Redesigning a minibinder against a HEAT repeat domain-containing protein from Rotaria

The target sequence: MVTLDDGNACVRRYACEALGKITTKTATSEVINRLVSALGDDDEYIRMSACRCLGEMSEKVATSQIINQLVIALEDGHVGVREHACEALGKIGKKAATKEVINRIISALRDNHEHVKMSACRYLDKMNEKAATSDVINQLVIALEDESAGVRRYAYEALGKVGEQAASNEVIDRFLMALGHDHDDIGKYA

The starting binder: SSEFANEILEAPANVFENESDIDKAAGKVFDVLVAAVKSGKPLSEEDVDEIEEFADENLKALQ

A model of the two together, with the target as the first chain:
């Protein structure tokens, strides 16, 4: 995380914000091609910004090529890149709800960093019925017991939507048990 | 630096007259902003001139 008391970090943050705004306003083929190339940049702030910008373009960039590049970014060494890749795939919407992407998002639910786990929950929340598999449900139930209140809240929201689509007695029972165990936390954010 | 970004953001999205010219100009702006992110330094006078040139061309397209 960049702080305001770091002069270079402050300029970097403003430049990244400007990059995001100008790219969404000038969503030309040249800019999109440059954003795709920037997903492989050596600098993690450039990779992060590319993910964010592509996500803001949403359906305009929902091609298999770009989605595949964002999937690669889900395994980036930098936590911010992984987080923004999850968010970008979520913003692209159901065109990014492929079996391959969902399997990689399951791995993101096990990420060491809460922000990646939270973004993965939010992705699954947006995919609804497309994400209604036993593996996804099992991982979301585990996330209901996460150390992070944010992860627990987003997992609860996602599981409510995904669980309804799965509609099995085992899934319903596990969901109801999670509600009972974390009543105060779930009620606080529900 | 925030003044520079705000000036570009105030330009209407539909000012571009010619896709090829707009593509090239947007590419230059992208490259300048990427360099600023990597360096963490304020934009140079040359960089500002390039962005202003881009904005001027787009404003002329509105007239």
């Amino acid at each position: 995380m960049v702080t305001l008391d770091d002069g270079n970090a402050c300029v970097r943050r403003y430049a990244c914000e400007a990059l995001g705004k100008i790219t969404t306003k000038t969503a030309t083929s040249e800019v999109i091609n440059r954003l795709v190339s920037a997903l492989g940049d050596d600098d993690e702030y450039i990779r992060m910004s590319a993910c964010r910008c592509l996500g803001e373009m949403s359906e305009k960039v929902a091609t298999s090529q770009i989605i595949n590049q964002l999937v690669i970014a889900l395994e980036d060494g930098h936590v911010g890149v992984r987080e923004h890749a999850c968010e970008a795939l979520g913003k692209i919407g159901k065109k990014a709800a492929t079996k391959e992407v969902i399997n990689r998002i399951i791995s993101a639910l096990r990420d060491n960093h809460e922000h990646v786990k939270m973004s993965a929950c939010r992705y699954l929340d947006k995919m609804n019925e497309k994400a209604a598999t036993s593996d996804v449900i099992n991982q979301l139930v585990i996330a209901l017991e996460d150390e992070s209140a944010g992860v627990r809240r987003y997992a609860y929201e996602a599981l409510g939507k995904v669980g309804e689509q799965a509609a099995s007695n085992e899934v319903i029972d596990r969901f109801l048990m999670a509600l009972g165990h974390d009543h105060d936390d779930i009620g606080k954010y529900a | 630096s925030s003044e520079f970004a705000n000036e570009i953001l105030e330009a209407p999205a539909n000012v571009f007259e010619n896709e090829s010219d707009i593509d090239k100009a947007a590419g230059k702006v992208f490259d300048v902003l990427v360099a600023a992110v990597k360096s963490g330094k304020p934009l140079s006078e040359e960089d500002v001139d390039e962005i202003e040139e881009f904005a001027d061309e787009n404003l002329k397209a509105l007239q």

Every structure and every effect on binding described here was predicted by computation, and none was measured.

The first step was Ala11Tyr/Val29Leu/Val34Asn, in the binder's first and second helices. The starting design had no reliable placement on the target, so the old residues had no contacts to assign. The variant's predicted affinity came out behind that of the start. It could not be placed either, leaving no contacts to explain the result. The start remained the template, the best design so far, on which the next swaps were made.

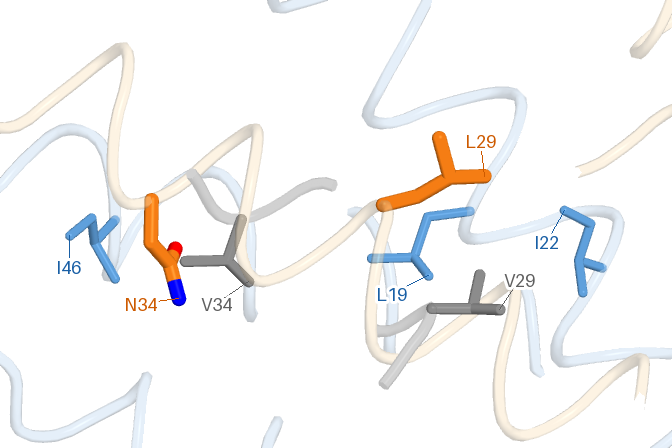
Val34Asn and Val29Leu near the target's Leu19, Ile22 and Ile46, with old side chains in gray, new ones in orange and target residues in blue. Dashes in these pictures mark polar contacts in a single prediction; a bond that most other predictions lack is treated as absent in the text.

Next came Asp56Leu, in the third helix, where the aspartate likewise had no known partner. Carrying this swap, the modeled complex appeared more stable than the template's. The binder now settled into a defined position, with Leu56 against the target's Lys25. Lysine has a long hydrocarbon stem beneath its charge, which leucine may have covered, and leucine also favors a helix more than aspartate does. This variant became the template.

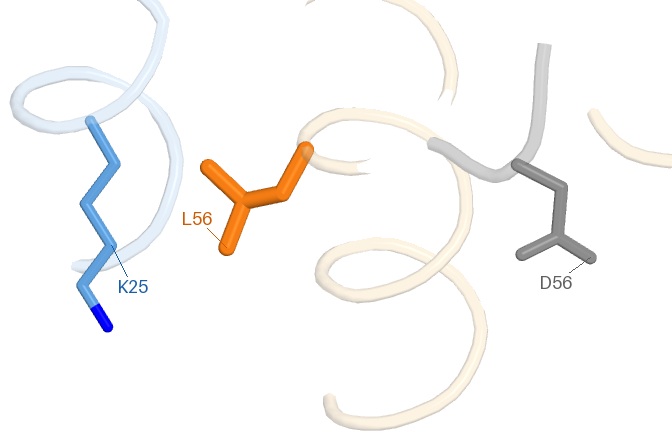
Asp56Leu beside the target's Lys25, with the old binder laid onto the new pose.

In Ala11Lys/Lys41Arg/Glu57Asp, only the loop residue Lys41 had reached the target, grazing its Val11. The variant's predicted binding underperformed the template's, and its placement became uncertain. Lost contacts offered little explanation, though aspartate at 57 might have weakened the third helix. The swaps were dropped.

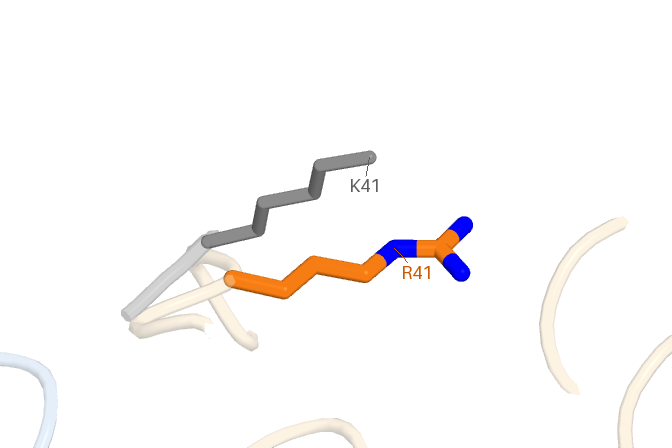
Lys41Arg, with no target residue close enough to be drawn.

Then came Val37Ile/Glu52Ile/Ala55His. The binder's Val37 had rested on the target's Ala15, Cys16 and Ile46, with a backbone hydrogen bond to Arg12. Glu52 had lain against the target's Ile22 and formed salt bridges with Lys21 and Lys25, while Ala55 had brushed Ile22 and Thr26. The computed outcome against the template was negative for binding, and no dependable pose remained. Crowding at 37 or 55, or the lost charge at 52, could each have contributed. The template stayed.

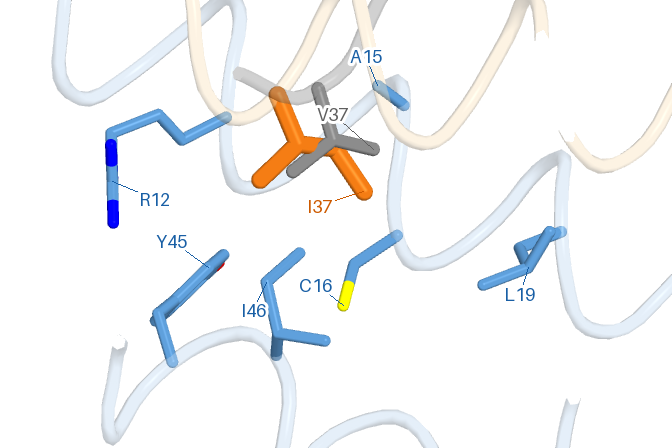
Val37Ile among the target's Arg12, Ala15, Cys16, Leu19 and Ile46.

The following step was Phe30Tyr/Val34Gln/Leu43Met. Phe30 had sat against the target's Leu19, Thr23, Arg34 and Leu35, and Val34 against its Leu19 and Ile46. Leu43 had skimmed the target's Tyr14, Ala15 and Ala18. Modeling suggested that the binder lost a great deal of affinity, along with its defined position. Burying polar groups costs them their hydrogen bonds to water, so the tyrosine hydroxyl and glutamine amide may have suited this greasy patch poorly, although neither was tested alone. Nothing was kept.

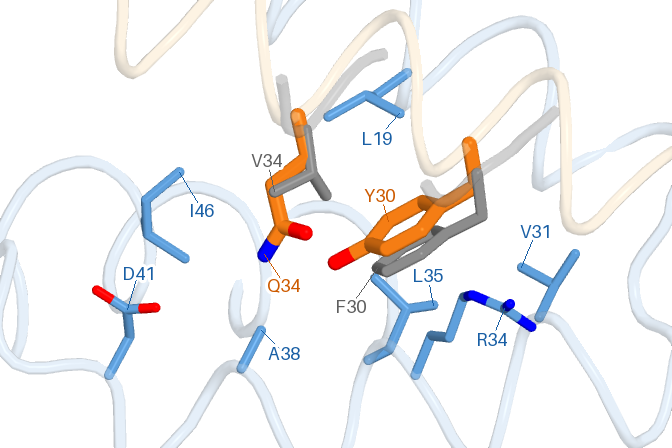
Phe30Tyr and Val34Gln facing the target's Leu19, Arg34, Leu35 and Ile46.

In Pro12Phe/Ile22Tyr/Lys41Arg, the binder's Pro12 and Ile22 had made no lasting contact, and Lys41 had just reached the target's Val11. The binder bearing these swaps was predicted to stick far better than the template. Tyr22 now lay against the target's Thr28, Arg41 still grazed Val11, and Phe12 had no steady partner.

Neighboring contacts shifted too. The binder's Val48 gained the target's Glu17, and Ala55 replaced Ile51 against the target's Ile22, while Val34 left Leu19 and Glu52 stopped leaning on Lys25. The binder may have seated itself differently, but this step could not credit any single swap. All three entered the template.

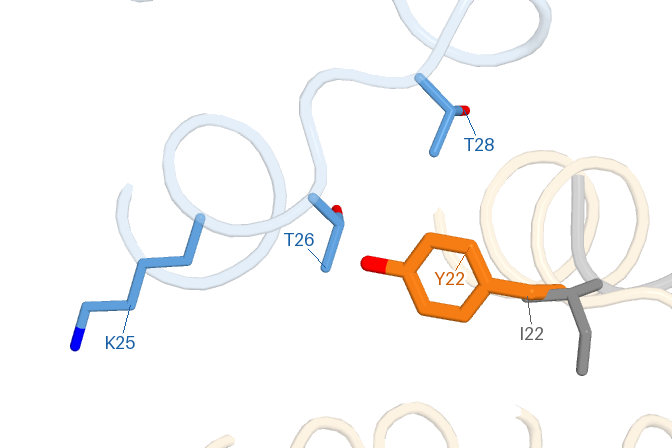
Ile22Tyr near the target's Lys25, Thr26 and Thr28.

Val48Ala shortened a third-helix side chain that had covered the target's Tyr14, Glu17 and Ala18. Its predicted affinity came out even with the template's. Alanine kept only the Tyr14 contact, and the binder's Leu43 lost its own hold on that ring, while Leu56 gained the target's Ile22. The extra reach of valine seemed dispensable, but the template was unchanged.

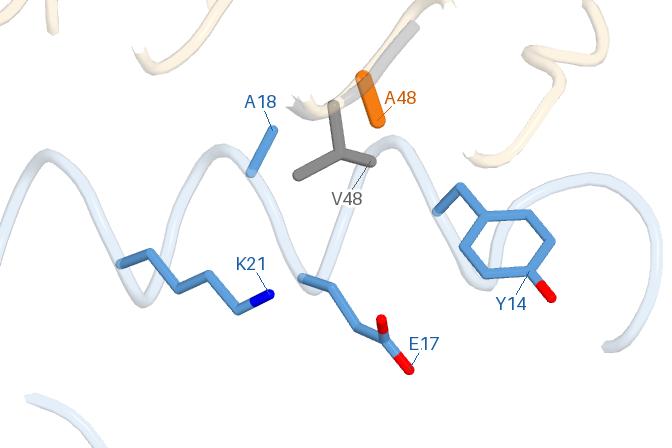
Val48Ala opposite the target's Tyr14, Glu17, Ala18 and Lys21.

Arg41Lys restored the original loop residue, where arginine had only grazed the target's Val11. Carrying it, the modeled complex appeared as stable as the template's. Lysine made the same faint contact, so arginine was probably not the source of the earlier gain. Arg41 stayed in the template.

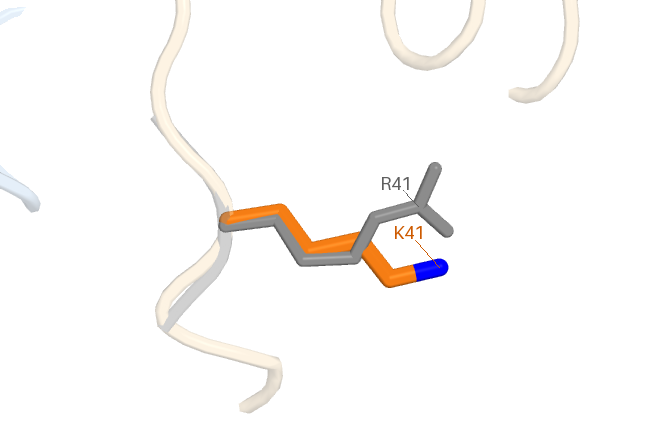
Arg41Lys, with no target residue near enough to show.

Next was Lys24Phe/Gly27Glu/Leu43Val. Lys24 had brushed the target's Glu30, the backbone of Gly27 had hydrogen-bonded to its Arg34, and Leu43 had rested on its Tyr14 and Ala15. The variant's predicted binding fell far short of the template's, and it could not be placed reliably. Glycine allows a very close approach, which glutamate may have blocked despite a charge that complements arginine. The other swaps could share the blame, and all were discarded.

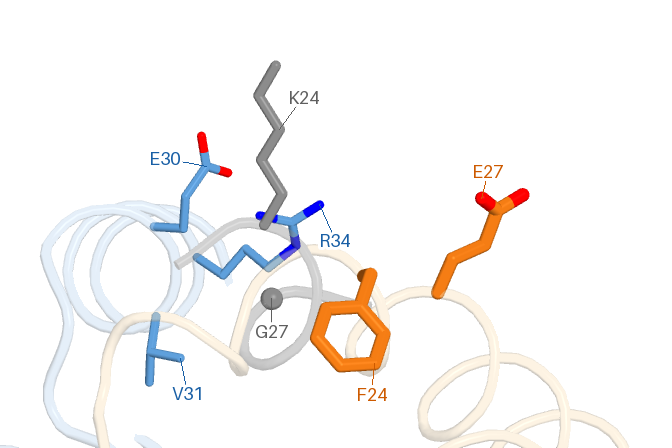
Gly27Glu and Lys24Phe near the target's Glu30, Val31 and Arg34, with the variant laid onto the earlier design's pose.

Glu52Thr replaced a residue that had lain along the target's Lys21 and Ile22 and paired with its Lys25. The computed outcome was flat for binding. Threonine kept only Ile22. Elsewhere, the binder's Leu33 gained the target's Ala18 and Leu56 its Ile22, while Leu59 left Thr26. The salt bridge was apparently expendable, as exposed ones often are because water competes for both charges. The template kept glutamate.

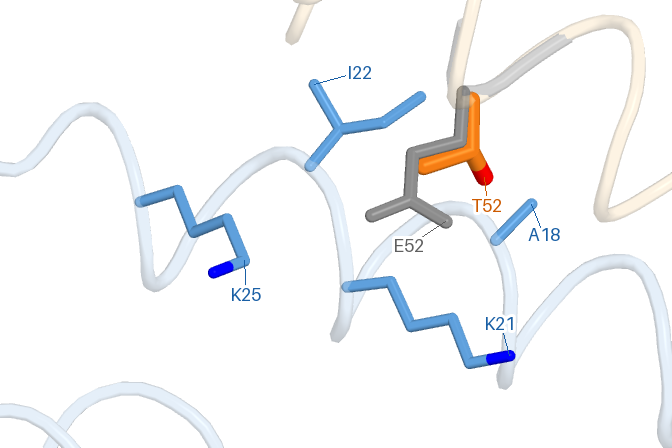
Glu52Thr beside the target's Lys21, Ile22 and Lys25.

Gly40Asp/Ser44Phe/Glu45Leu changed the loop and the start of the third helix. Gly40 had been in slight contact with the target's Val11 and Arg12, Ser44 had skimmed its Tyr14, and Glu45 had leaned on that ring. Modeling suggested that the binder retained its affinity. Asp40 formed a salt bridge with the target's Arg12, while Phe44 and Leu45 met Tyr14 much as their predecessors had. The new ion pair brought no evident net benefit, and the set was not adopted.

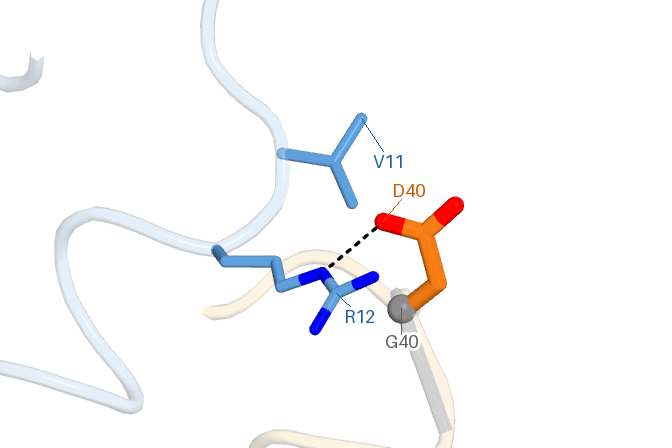
Gly40Asp next to the target's Val11 and Arg12.

The next step, Ala26Trp/Gly40Asp/Glu45Val, revisited those two positions facing the target's Arg12 and Tyr14, and added Ala26, which had lightly met its Thr26, Thr28 and Val31. This binder was predicted to stick far worse than the template and had no trustworthy pose. Since Asp40 and a hydrophobic residue at 45 had just been tolerated, the likeliest culprit was tryptophan in a space sized for alanine, though valine could also have strained its helix. The template stood.

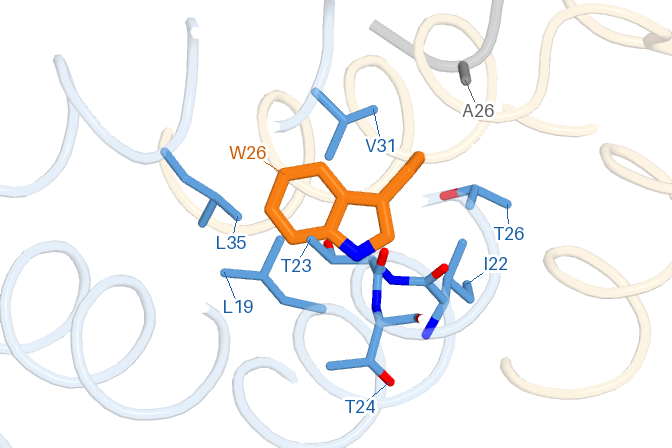
Ala26Trp near the target's Thr23, Thr26, Thr28 and Val31, with the variant laid onto the earlier design's pose.

In Lys38Arg/Glu52Thr/Leu56Asp, Lys38 had formed a salt bridge with the target's Asp41 and touched its Asp43 and Ile46. Glu52 had met the target's Lys21, Ile22 and Lys25, and Leu56 its Lys25. The predicted affinity came out level with the template's. Arg38 kept Asp41 and Ile46, Thr52 kept Ile22, and Asp56 formed a salt bridge with Lys25. The aspartate may have taken over the pairing that Glu52 gave up. The template again stayed.

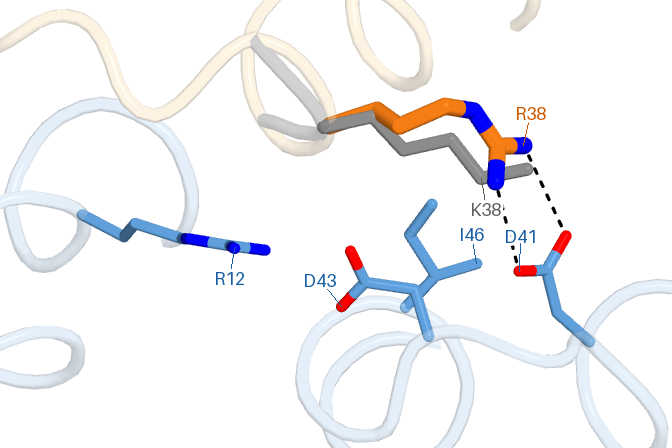
Lys38Arg among the target's Arg12, Asp41, Asp43 and Ile46.

Then came Asp23Tyr/Asp31Trp/Leu43Tyr. Asp23 had hydrogen-bonded to the target's Thr28, Ser29 and the backbone of Glu30, despite that glutamate's like charge. Asp31 had formed a salt bridge with the target's Arg34, and Leu43 had covered its Tyr14 and Ala15. Carrying these swaps, the modeled complex appeared far less stable than the template's, and its arrangement became uncertain. The large rings probably could not reproduce the aspartates' polar contacts and may have crowded the interface, but their separate effects were unknown. None was carried forward.

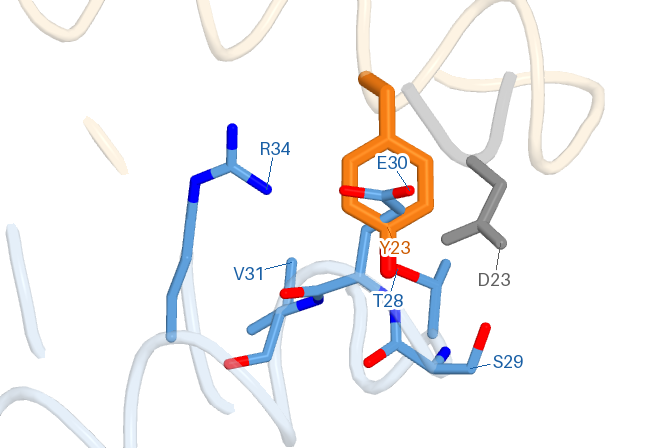
Asp23Tyr near the target's Thr28, Ser29 and Glu30, with the variant laid onto the earlier design's pose.

Lys24Leu/Arg41Met/Leu56Met replaced residues that had brushed the target's Glu30, grazed its Val11 and rested on its Lys25, respectively. The variant's predicted binding paralleled the template's. Leu24 settled against Glu30, Met41 lightly reached Val11 and Ala15, and Met56 covered Lys25 and Thr26, a contact that the binder's Leu59 lost. Methionine seemed a fair substitute for leucine, and neither positive charge looked essential. The template was retained.

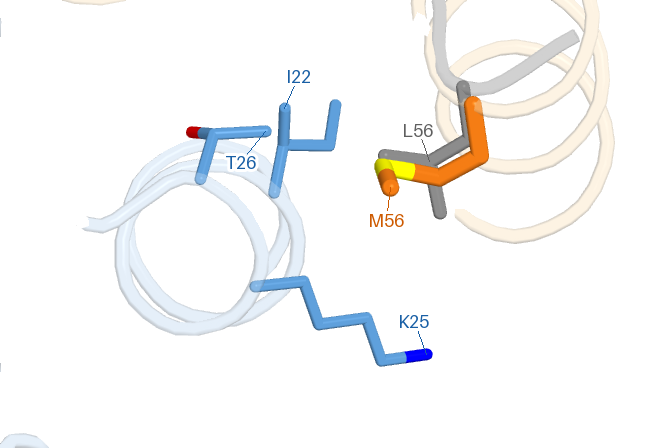
Leu56Met beside the target's Ile22, Lys25 and Thr26.

Ser44Leu changed a loop residue that had skimmed the target's Tyr14. The computed outcome was neutral for binding. Leucine, like phenylalanine before it, hardly engaged the ring, suggesting that this position lay too far out to use a larger side chain. A salt bridge appeared between the binder's Asp49 and the target's Lys21 without evident gain, and serine stayed.

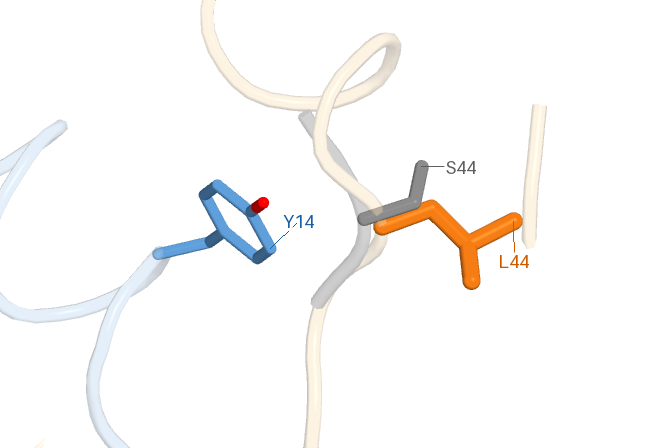
Ser44Leu near the target's Tyr14.

Tyr22Ile put back the binder's original residue where tyrosine had lain against the target's Thr28. Modeling suggested that the binder held on to its affinity, although isoleucine made no steady contact. Thus neither Tyr22 nor Arg41 was individually needed for the large earlier gain. That hinted at Pro12Phe, perhaps acting through the binder's own fold, but it was never tested alone. The template kept tyrosine.

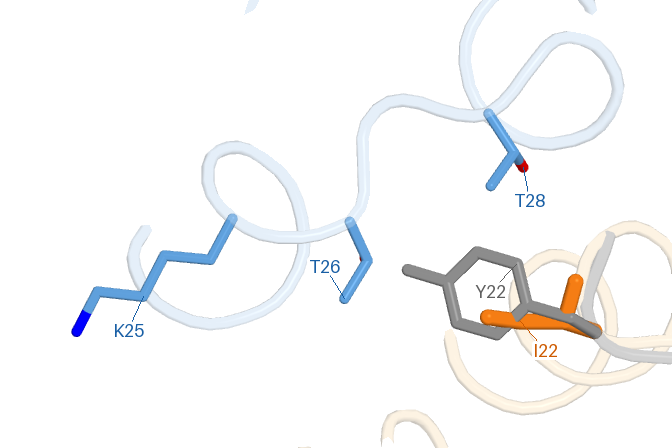
Tyr22Ile near the target's Lys25, Thr26 and Thr28.

Leu56Asp, now on its own, removed the leucine that had rested on the target's Lys25. The binder bearing it was predicted to stick worse than the template. Asp56 only brushed Lys25, and the binder's Val37 lost its backbone hydrogen bond to the target's Arg12, though Phe12 gained a contact with the target's Ile22. Aspartate had been tolerated alongside Thr52 and Arg38, when it paired with Lys25. Here Glu52 may have competed for that lysine, leaving nothing to offset the lost hydrophobic contact. Leucine stayed.

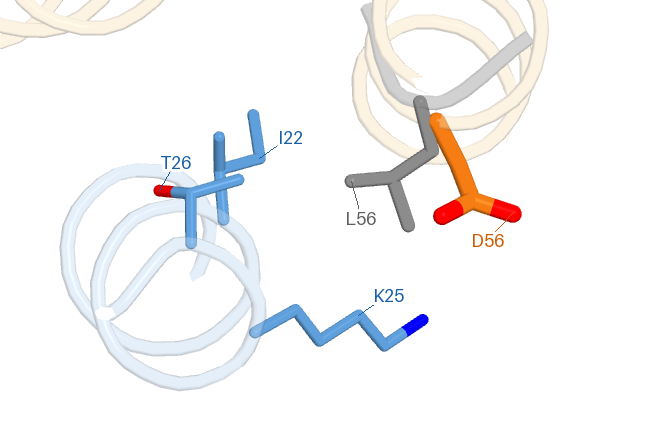
Leu56Asp beside the target's Ile22, Lys25 and Thr26.

The best design overall was therefore Pro12Phe/Ile22Tyr/Lys41Arg/Asp56Leu, with a confidently modeled interface and far better predicted binding than the start.

Its sequence: SSEFANEILEAFANVFENESDYDKAAGKVFDVLVAAVKSGRPLSEEDVDEIEEFALENLKALQ

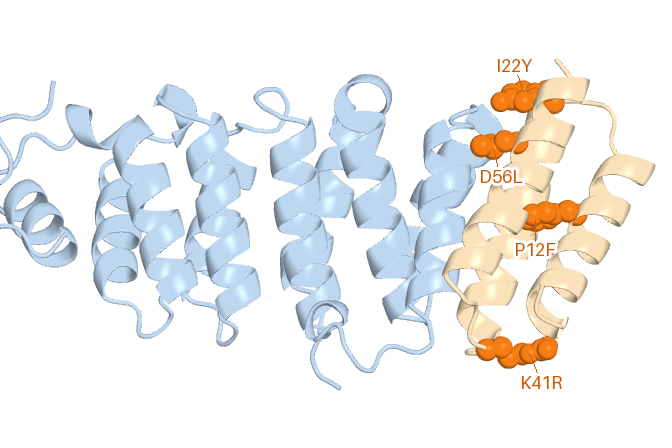
The whole final complex, with the target in pale blue, the binder in pale orange and side chains that differ from the start as orange spheres.

For this target, the predictions favored a hydrophobic face on the binder's second helix, with Phe30, Leu33, Val34 and Val37 covering the target's surface around Leu19, Ile22, Leu35 and Ile46. Polar contacts bordered it, with Asp23 at the target's Thr28 and Ser29, Asp31 at its Arg34, and lysine or arginine at 38 reaching its Asp41. The binder's Leu43 covered the target's Tyr14 and Ala15. At 56, the models preferred leucine against the target's Lys25, with methionine an apparent alternative. Phe12 was worth keeping, although its role was unexplained.

Binder positions 22, 24, 40, 41, 44, 45, 48 and 52 accepted some substitutions without predicted gain. The predictions argued against aspartate at 56 beside Glu52. They also disfavored bulk at Ala26 or Gly27, polar groups at 30 and 34, and large rings in place of Asp23 and Asp31, though these warnings all came from swaps made in groups. What they favored was a snug hydrophobic center, small residues where the chains drew close, and matched polar partners at the rim.